User: What surface does this nanobody cover on its target, a bacterial probable Fe(2+)-trafficking protein?

Target: MADTVFCVKTQKEGEKLPRPPFPNELGQRIHDSISQDGWRLWIAHSTMLINEFRIDVSSKQGTEFLLKQCEEFFFGEGSELPPDFKPADASEDGEGS

Starting nanobody: EVQLVESGGGLVQAGGFLRLSCELRGSSSSLGPMAWFRQAPGKEREFVAGMSSSTYYAEFVKGRFTISRDNAKSTVYLQMSSLKPEDTAIYFCARANFPTAYDLEENFAYWGRGTQVTVSS

Here is the predicted structure of the unmutated complex.
Amino acid sequence: MADTVFCVKTQKEGEKLPRPPFPNELGQRIHDSISQDGWRLWIAHSTMLINEFRIDVSSKQGTEFLLKQCEEFFFGEGSELPPDFKPADASEDGEGS
Amino acid sequence: EVQLVESGGGLVQAGGFLRLSCELRGSSSSLGPMAWFRQAPGKEREFVAGMSSSTYYAEFVKGRFTISRDNAKSTVYLQMSSLKPEDTAIYFCARANFPTAYDLEENFAYWGRGTQVTVSS
């Protein structure tokens, strides 16, 4: 019924998007590896970018910028959870055990 | 702050016509990707029509509705004709931050409060 995915952004299992959000390789990659919760984080982040940089969402330049930011948000270096999010059981990377 | 304000709903007889309007208000006058969704009582919200560089319609529309825009007025329209009682619903306008799969409500950042359409038999 509802499919799930291990979301690389939230580091949790979550419900998949019903379909790829874009009809390209980036869209397929998001569908395969990002949950609805992860996608909501991008929607919120993109809203902040638009307001901060006054992006014209109807323009080609604005659209290209936002799509590039989307790829960086999910798959770029340091692309894990926002700074104000902390997993309940931190990975062993953060501690000597 | 982006706000979407729907208007034009009302009571209409089956076979009738109605035009819904959705005005974009706020610091940006750019419409961007826009869509109409609807929700009948006790049902999930469903896609009706969307517009960016192209137009898209749910299958149940079958040529009865037309989405259009007036960029100068920052307004998107849904022209409804051959209305049926099953078209009775609250109609919502939505705006996405970027071109995306237009028929998934998860892809829209901004939503209006909706306008009621009631089609009597």

Advisor: It covers a helical face running from target Trp39 to Ile50, a proline-rich loop from Pro18 to Phe22, and a second loop around Asp56. Numbering is sequential along each chain, not an antibody scheme. All structures and outcomes here are computed, and none is measured.

User: What do Asn97Met and Phe98Val do in the nanobody's CDR3?

Advisor: They bring a large predicted loss, with no reliable pose. Originally, Asn97 hydrogen-bonds to target Ser46 and Thr47 and touches Ile50, while Phe98 rests against target Phe22, Trp39, Trp42, Ile43 and Ser46. Methionine lacks the amide and valine the ring, so either could matter.

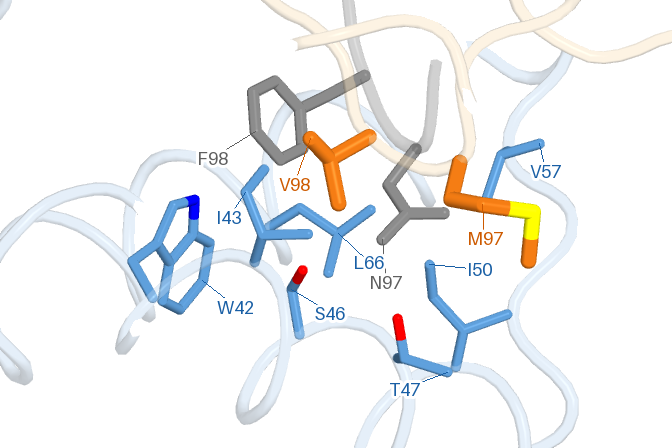
Asn97Met and Phe98Val near target Trp42, Ser46 and Thr47, with old side chains gray, new ones orange and target residues blue. Here and below, any dashes link polar atoms that lie close in one sampled model; the text goes by what most predictions agree on, which may be fewer bonds.

User: And Ser30Arg, Asn97Lys and Tyr110His?

Advisor: This variant underperforms badly in silico and has no dependable placement. It replaces CDR1's Ser30, which hydrogen-bonds to target Asp56 and Ser58, and Tyr110, which grazes target Thr47. Lysine may be too long for Asn97's site, but the effects are inseparable.

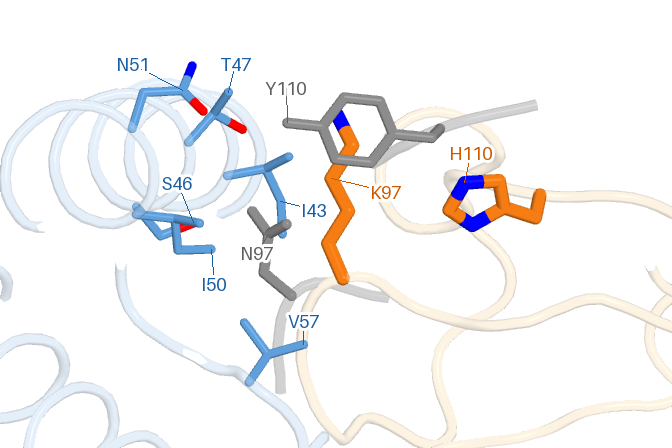
Asn97Lys and Tyr110His beside target Ser46, Thr47 and Ile50.

User: What about Ser30Asp with Pro33Asp in CDR1?

Advisor: That is a predicted loss. Asp30 retains only a backbone hydrogen bond to target Ser58, and position 33 loses its faint touch on target Val57. Added negative charge near target Asp56 may be unwelcome.

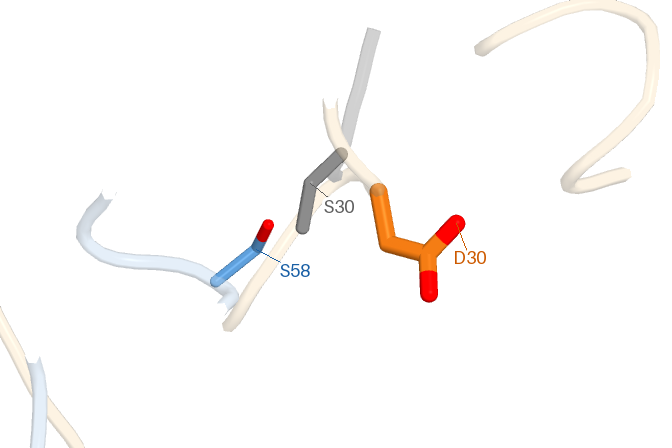
Ser30Asp by target Ser58, with the old binder laid onto the new pose.

User: How do Phe98Tyr and Glu106Val fare?

Advisor: They underperform by a wide margin in silico. Tyr98 hydrogen-bonds to target Trp42 and reaches Leu66, but leaves Ile43 and Ser46, suggesting that its hydroxyl shifts the ring. Val106 touches target Trp39 but loses Glu106's backbone hydrogen bond to it and the contact with Pro18.

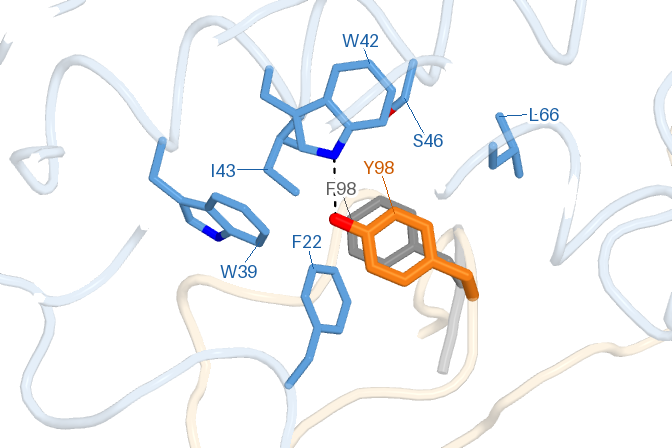
Phe98Tyr among target Phe22, Trp39, Trp42 and Leu66.

User: And Phe98Met with Asp103His?

Advisor: The pair underperforms in silico. Met98 keeps target Phe22 and Trp42 but trades Trp39, Ile43 and Ser46 for Leu66 and Leu67. Asp103's salt bridge to target Arg19 becomes a hydrogen bond and packing from histidine, probably a poorer partner for a positive charge.

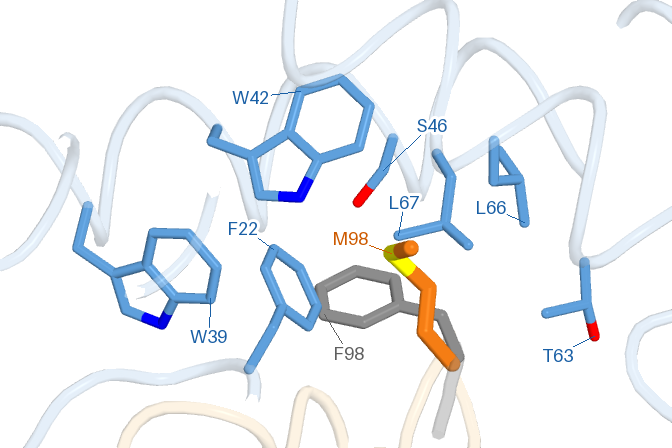
Phe98Met among target Phe22, Trp42, Leu66 and Leu67.

User: What happens with Gly32Lys and Asp103Phe?

Advisor: The predicted loss is large, and the pose is uncertain. Phenylalanine cannot form the salt bridge with target Arg19, and lysine adds bulk where CDR1's Gly32 skims target Val57 and Ser58.

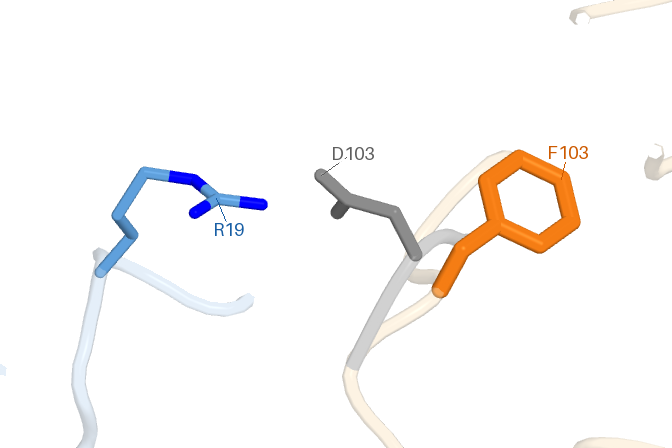
Asp103Phe by target Arg19, with the variant laid onto the earlier design's pose.

User: How about Asn97Leu with Tyr110His?

Advisor: It underperforms heavily in silico, without a trustworthy pose. Leucine is about asparagine's size but cannot hydrogen-bond to target Ser46 and Thr47. That suggests polarity matters here, although His110 may contribute.

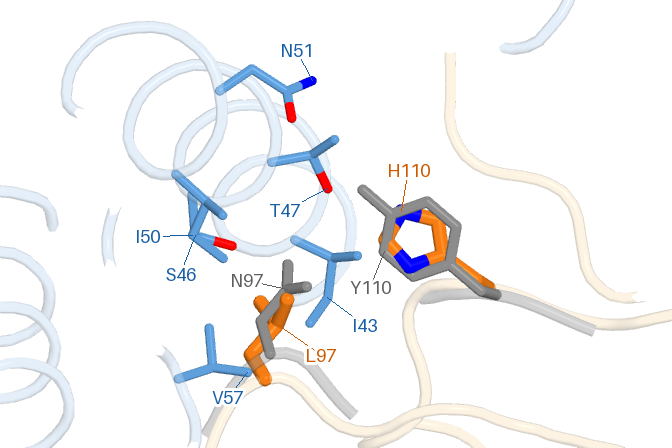
Asn97Leu and Tyr110His near target Ser46, Thr47 and Asn51.

User: And Gly32Val, Asn97Leu and Thr100Tyr?

Advisor: Together they give a large predicted loss and no settled complex. Besides removing Asn97's amide and enlarging Gly32, they replace Thr100, which hydrogen-bonds to the backbone of target Pro21 and touches Phe22. Tyrosine's hydroxyl probably sits too far out to substitute.

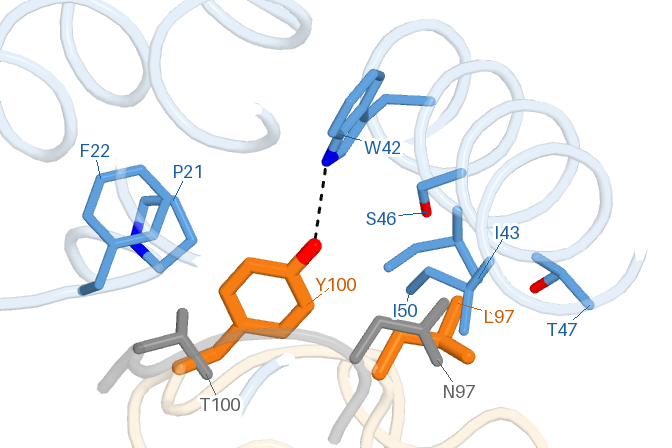
Asn97Leu and Thr100Tyr with target Pro21, Phe22, Ser46 and Thr47.

User: What do Phe98Asp and Leu104Pro do?

Advisor: They cause a steep predicted loss, leaving no credible pose. Aspartate would bring charge into the target's aromatic patch. Proline could bend CDR3 where Leu104 lies against target Pro18 and Arg19.

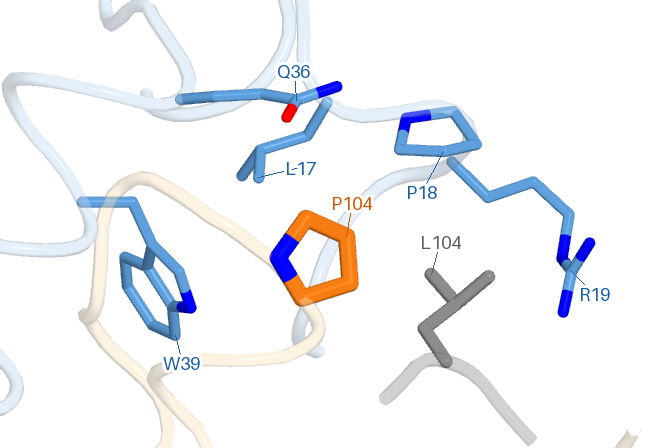
Leu104Pro near target Pro18 and Arg19, with the variant laid onto the earlier design's pose.

User: And Asp103Phe with Leu104Gly?

Advisor: This variant falls far short in silico, with no reliable placement. It removes both the charge facing target Arg19 and the side chain covering Pro18, plausibly loosening the hold on that loop.

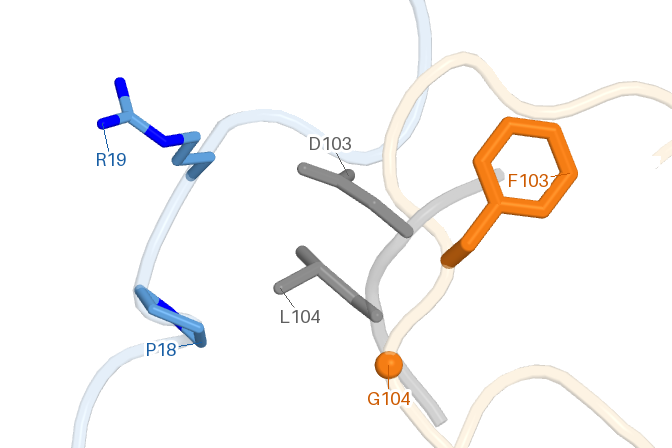
Asp103Phe and Leu104Gly beside target Pro18 and Arg19.

User: What about Arg95Ser, Pro99Asp and Asn107Tyr in CDR3?

Advisor: The result is a large predicted loss with an unresolved pose. Originally, Arg95 brushes target Val57, Pro99 rests on target Thr63, and Asn107 touches and hydrogen-bonds to target Trp39. Losing proline's rigidity or crowding Trp39 could be responsible.

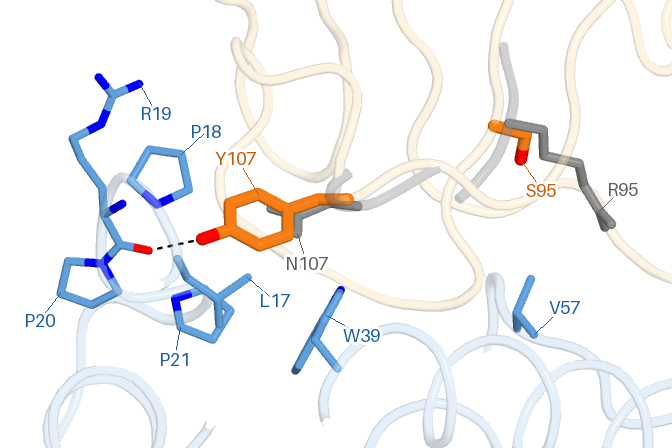
Arg95Ser and Asn107Tyr with target Pro21, Trp39 and Val57.

User: How do Ser28Asn, Ser30Gly and Phe98Val fare?

Advisor: They outperform the start in silico, and this becomes the working design. In CDR1, Asn28 reaches target Arg54 where serine had no steady contact. Gly30 gives up Ser30's hydrogen bonds, while neighboring Ser29 settles against target Asp56. Val98 keeps target Phe22 and swaps the ring's other contacts for Leu66 and Leu67.

Glycine may let CDR1 sit more comfortably, but no mutation is isolated. Valine's tolerance here points toward Met97 as the problem in the first variant.

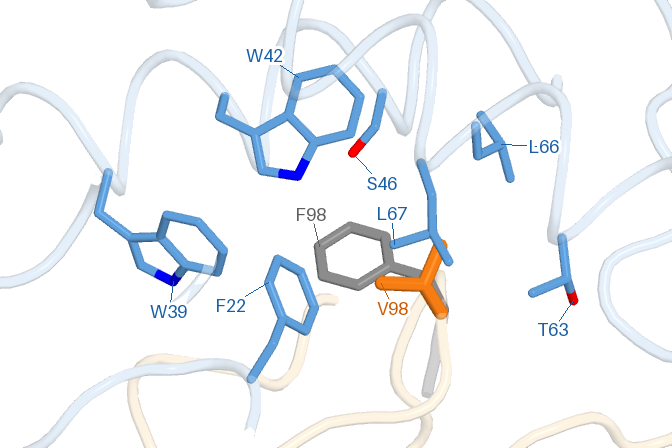
Phe98Val among target Phe22, Trp42, Leu66 and Leu67.

User: From there, what about Gly30Phe, Asn97Gln and Thr100Met?

Advisor: They underperform the working design severely in silico, with no dependable pose. Glutamine's longer reach may misplace the amide facing target Ser46 and Thr47. Methionine lacks Thr100's hydroxyl for target Pro21, and Phe30 adds bulk near target Asp56.

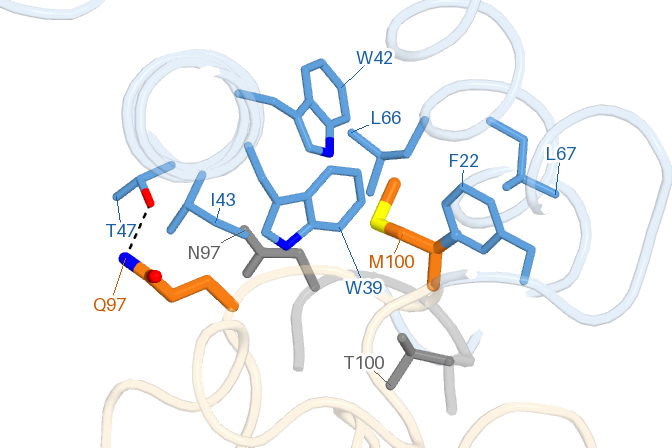
Asn97Gln and Thr100Met near target Phe22, Trp42 and Thr47.

User: And Pro99Gln with Glu106Val?

Advisor: A large predicted loss follows. Gln99 leaves target Thr63 and only grazes Phe22. Val106 touches target Trp39 and Arg40, but the backbone hydrogen bond to Trp39 disappears again, hinting that valine shifts the loop.

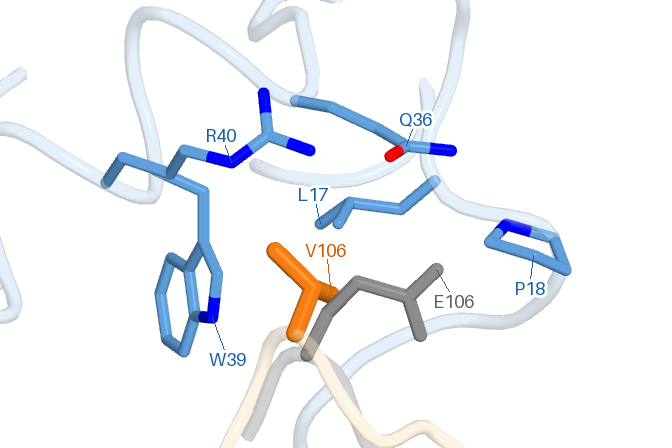
Glu106Val near target Pro18, Trp39 and Arg40.

User: What do Val98Phe and Asn107Ser do?

Advisor: They yield a predicted gain, and both join the working design. Phe98 regains target Trp39, Trp42, Ile43 and Ser46, probably filling that patch better than valine. Ser107 preserves asparagine's hydrogen bond and packing with target Trp39, and Asp103 adds packing against target Arg19. How the two mutations share the gain is unknown.

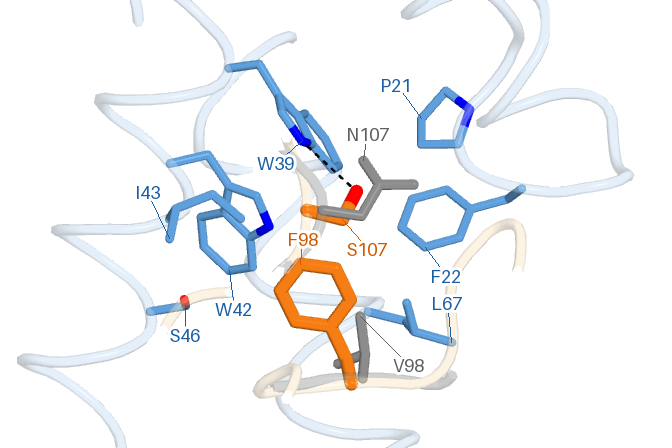
Val98Phe and Asn107Ser with target Phe22, Trp39 and Trp42.

User: How about Thr100Ile and Tyr110Leu?

Advisor: That variant underperforms sharply in silico and lacks a convincing pose. Isoleucine branches like threonine but has no hydroxyl for the backbone of target Pro21. Tyr110 only skims target Thr47, though it could also support CDR3's shape.

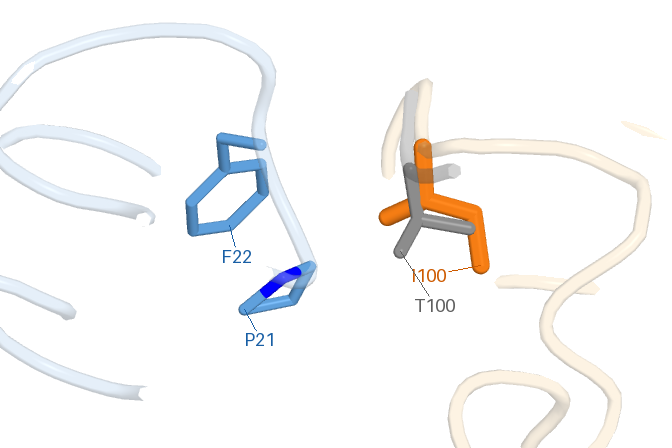
Thr100Ile beside target Pro21 and Phe22.

User: And Ser29Thr with Ala109Glu?

Advisor: The predicted loss is large. Thr29 still rests on target Asp56, while Glu109 turns alanine's faint touches into packing on target Ile43 and a hydrogen bond to Thr47. These contacts do not explain the result.

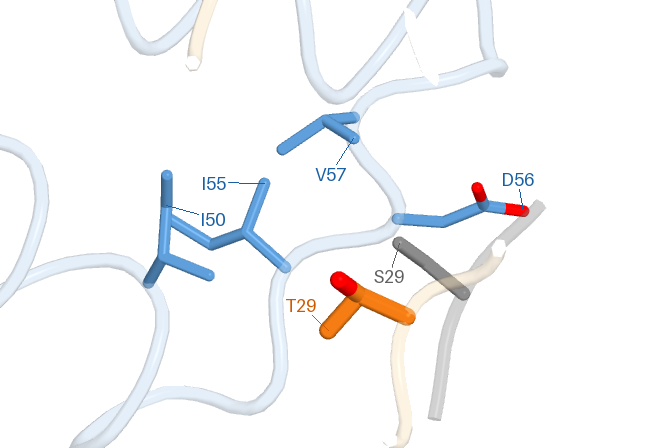
Ser29Thr near target Ile55, Asp56 and Val57.

User: What happens with Leu31Phe, Gly32Met and Ala101Val?

Advisor: They underperform substantially in silico. Val101 keeps alanine's packing and backbone hydrogen bond with target Pro21. Phe31 only grazes target Ser58, and Met32 presses on target Val57. Elsewhere, Ser29 leaves target Asp56, Asn97 loses its bond to target Ser46, and Asp103 stops packing on target Arg19. The added bulk may displace the nanobody.

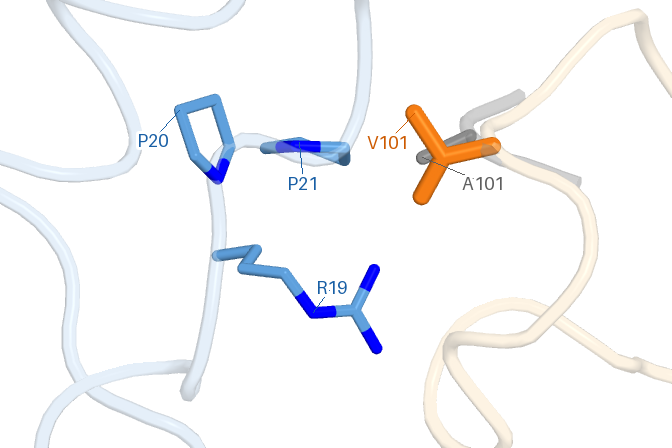
Ala101Val beside target Arg19, Pro20 and Pro21.

User: Which design is best overall?

Advisor: The one carrying Ser28Asn, Ser30Gly and Asn107Ser, with Phe98 restored. It far outperforms the start in silico, and its interface is confidently modelled.

Final nanobody: EVQLVESGGGLVQAGGFLRLSCELRGSNSGLGPMAWFRQAPGKEREFVAGMSSSTYYAEFVKGRFTISRDNAKSTVYLQMSSLKPEDTAIYFCARANFPTAYDLEESFAYWGRGTQVTVSS

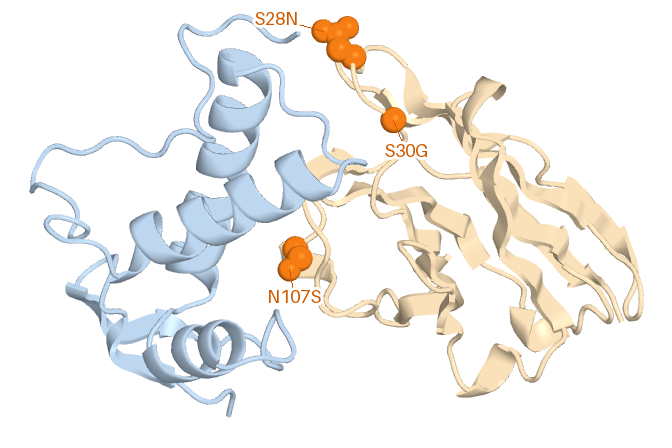
The final complex, with the target pale blue, the binder pale orange and side chains that differ from the start as orange spheres.

User: What does this target want from a binder?

Advisor: The predictions favor an interface carried by CDR3, though every variant combines mutations, so individual preferences are inferred. Binder Phe98 fills the patch around target Phe22, Trp39 and Trp42, and Asn97 offers a short amide to target Ser46 and Thr47. Along the target's proline-rich loop, they favor Thr100's hydroxyl and Ala101's backbone at Pro21, acidic Asp103 at Arg19, and hydrophobic Leu104 on Pro18. Binder Pro99 rests on target Thr63, while Glu106's backbone and a small polar residue at 107 hydrogen-bond to target Trp39.

They disfavor longer or nonpolar residues at binder position 97, charge at 98, losing the hydroxyl at 100 or the acid at 103, and valine at 106. In CDR1, they favor glycine at 30 and 32, with no added bulk or negative charge facing the target's Asp56 loop.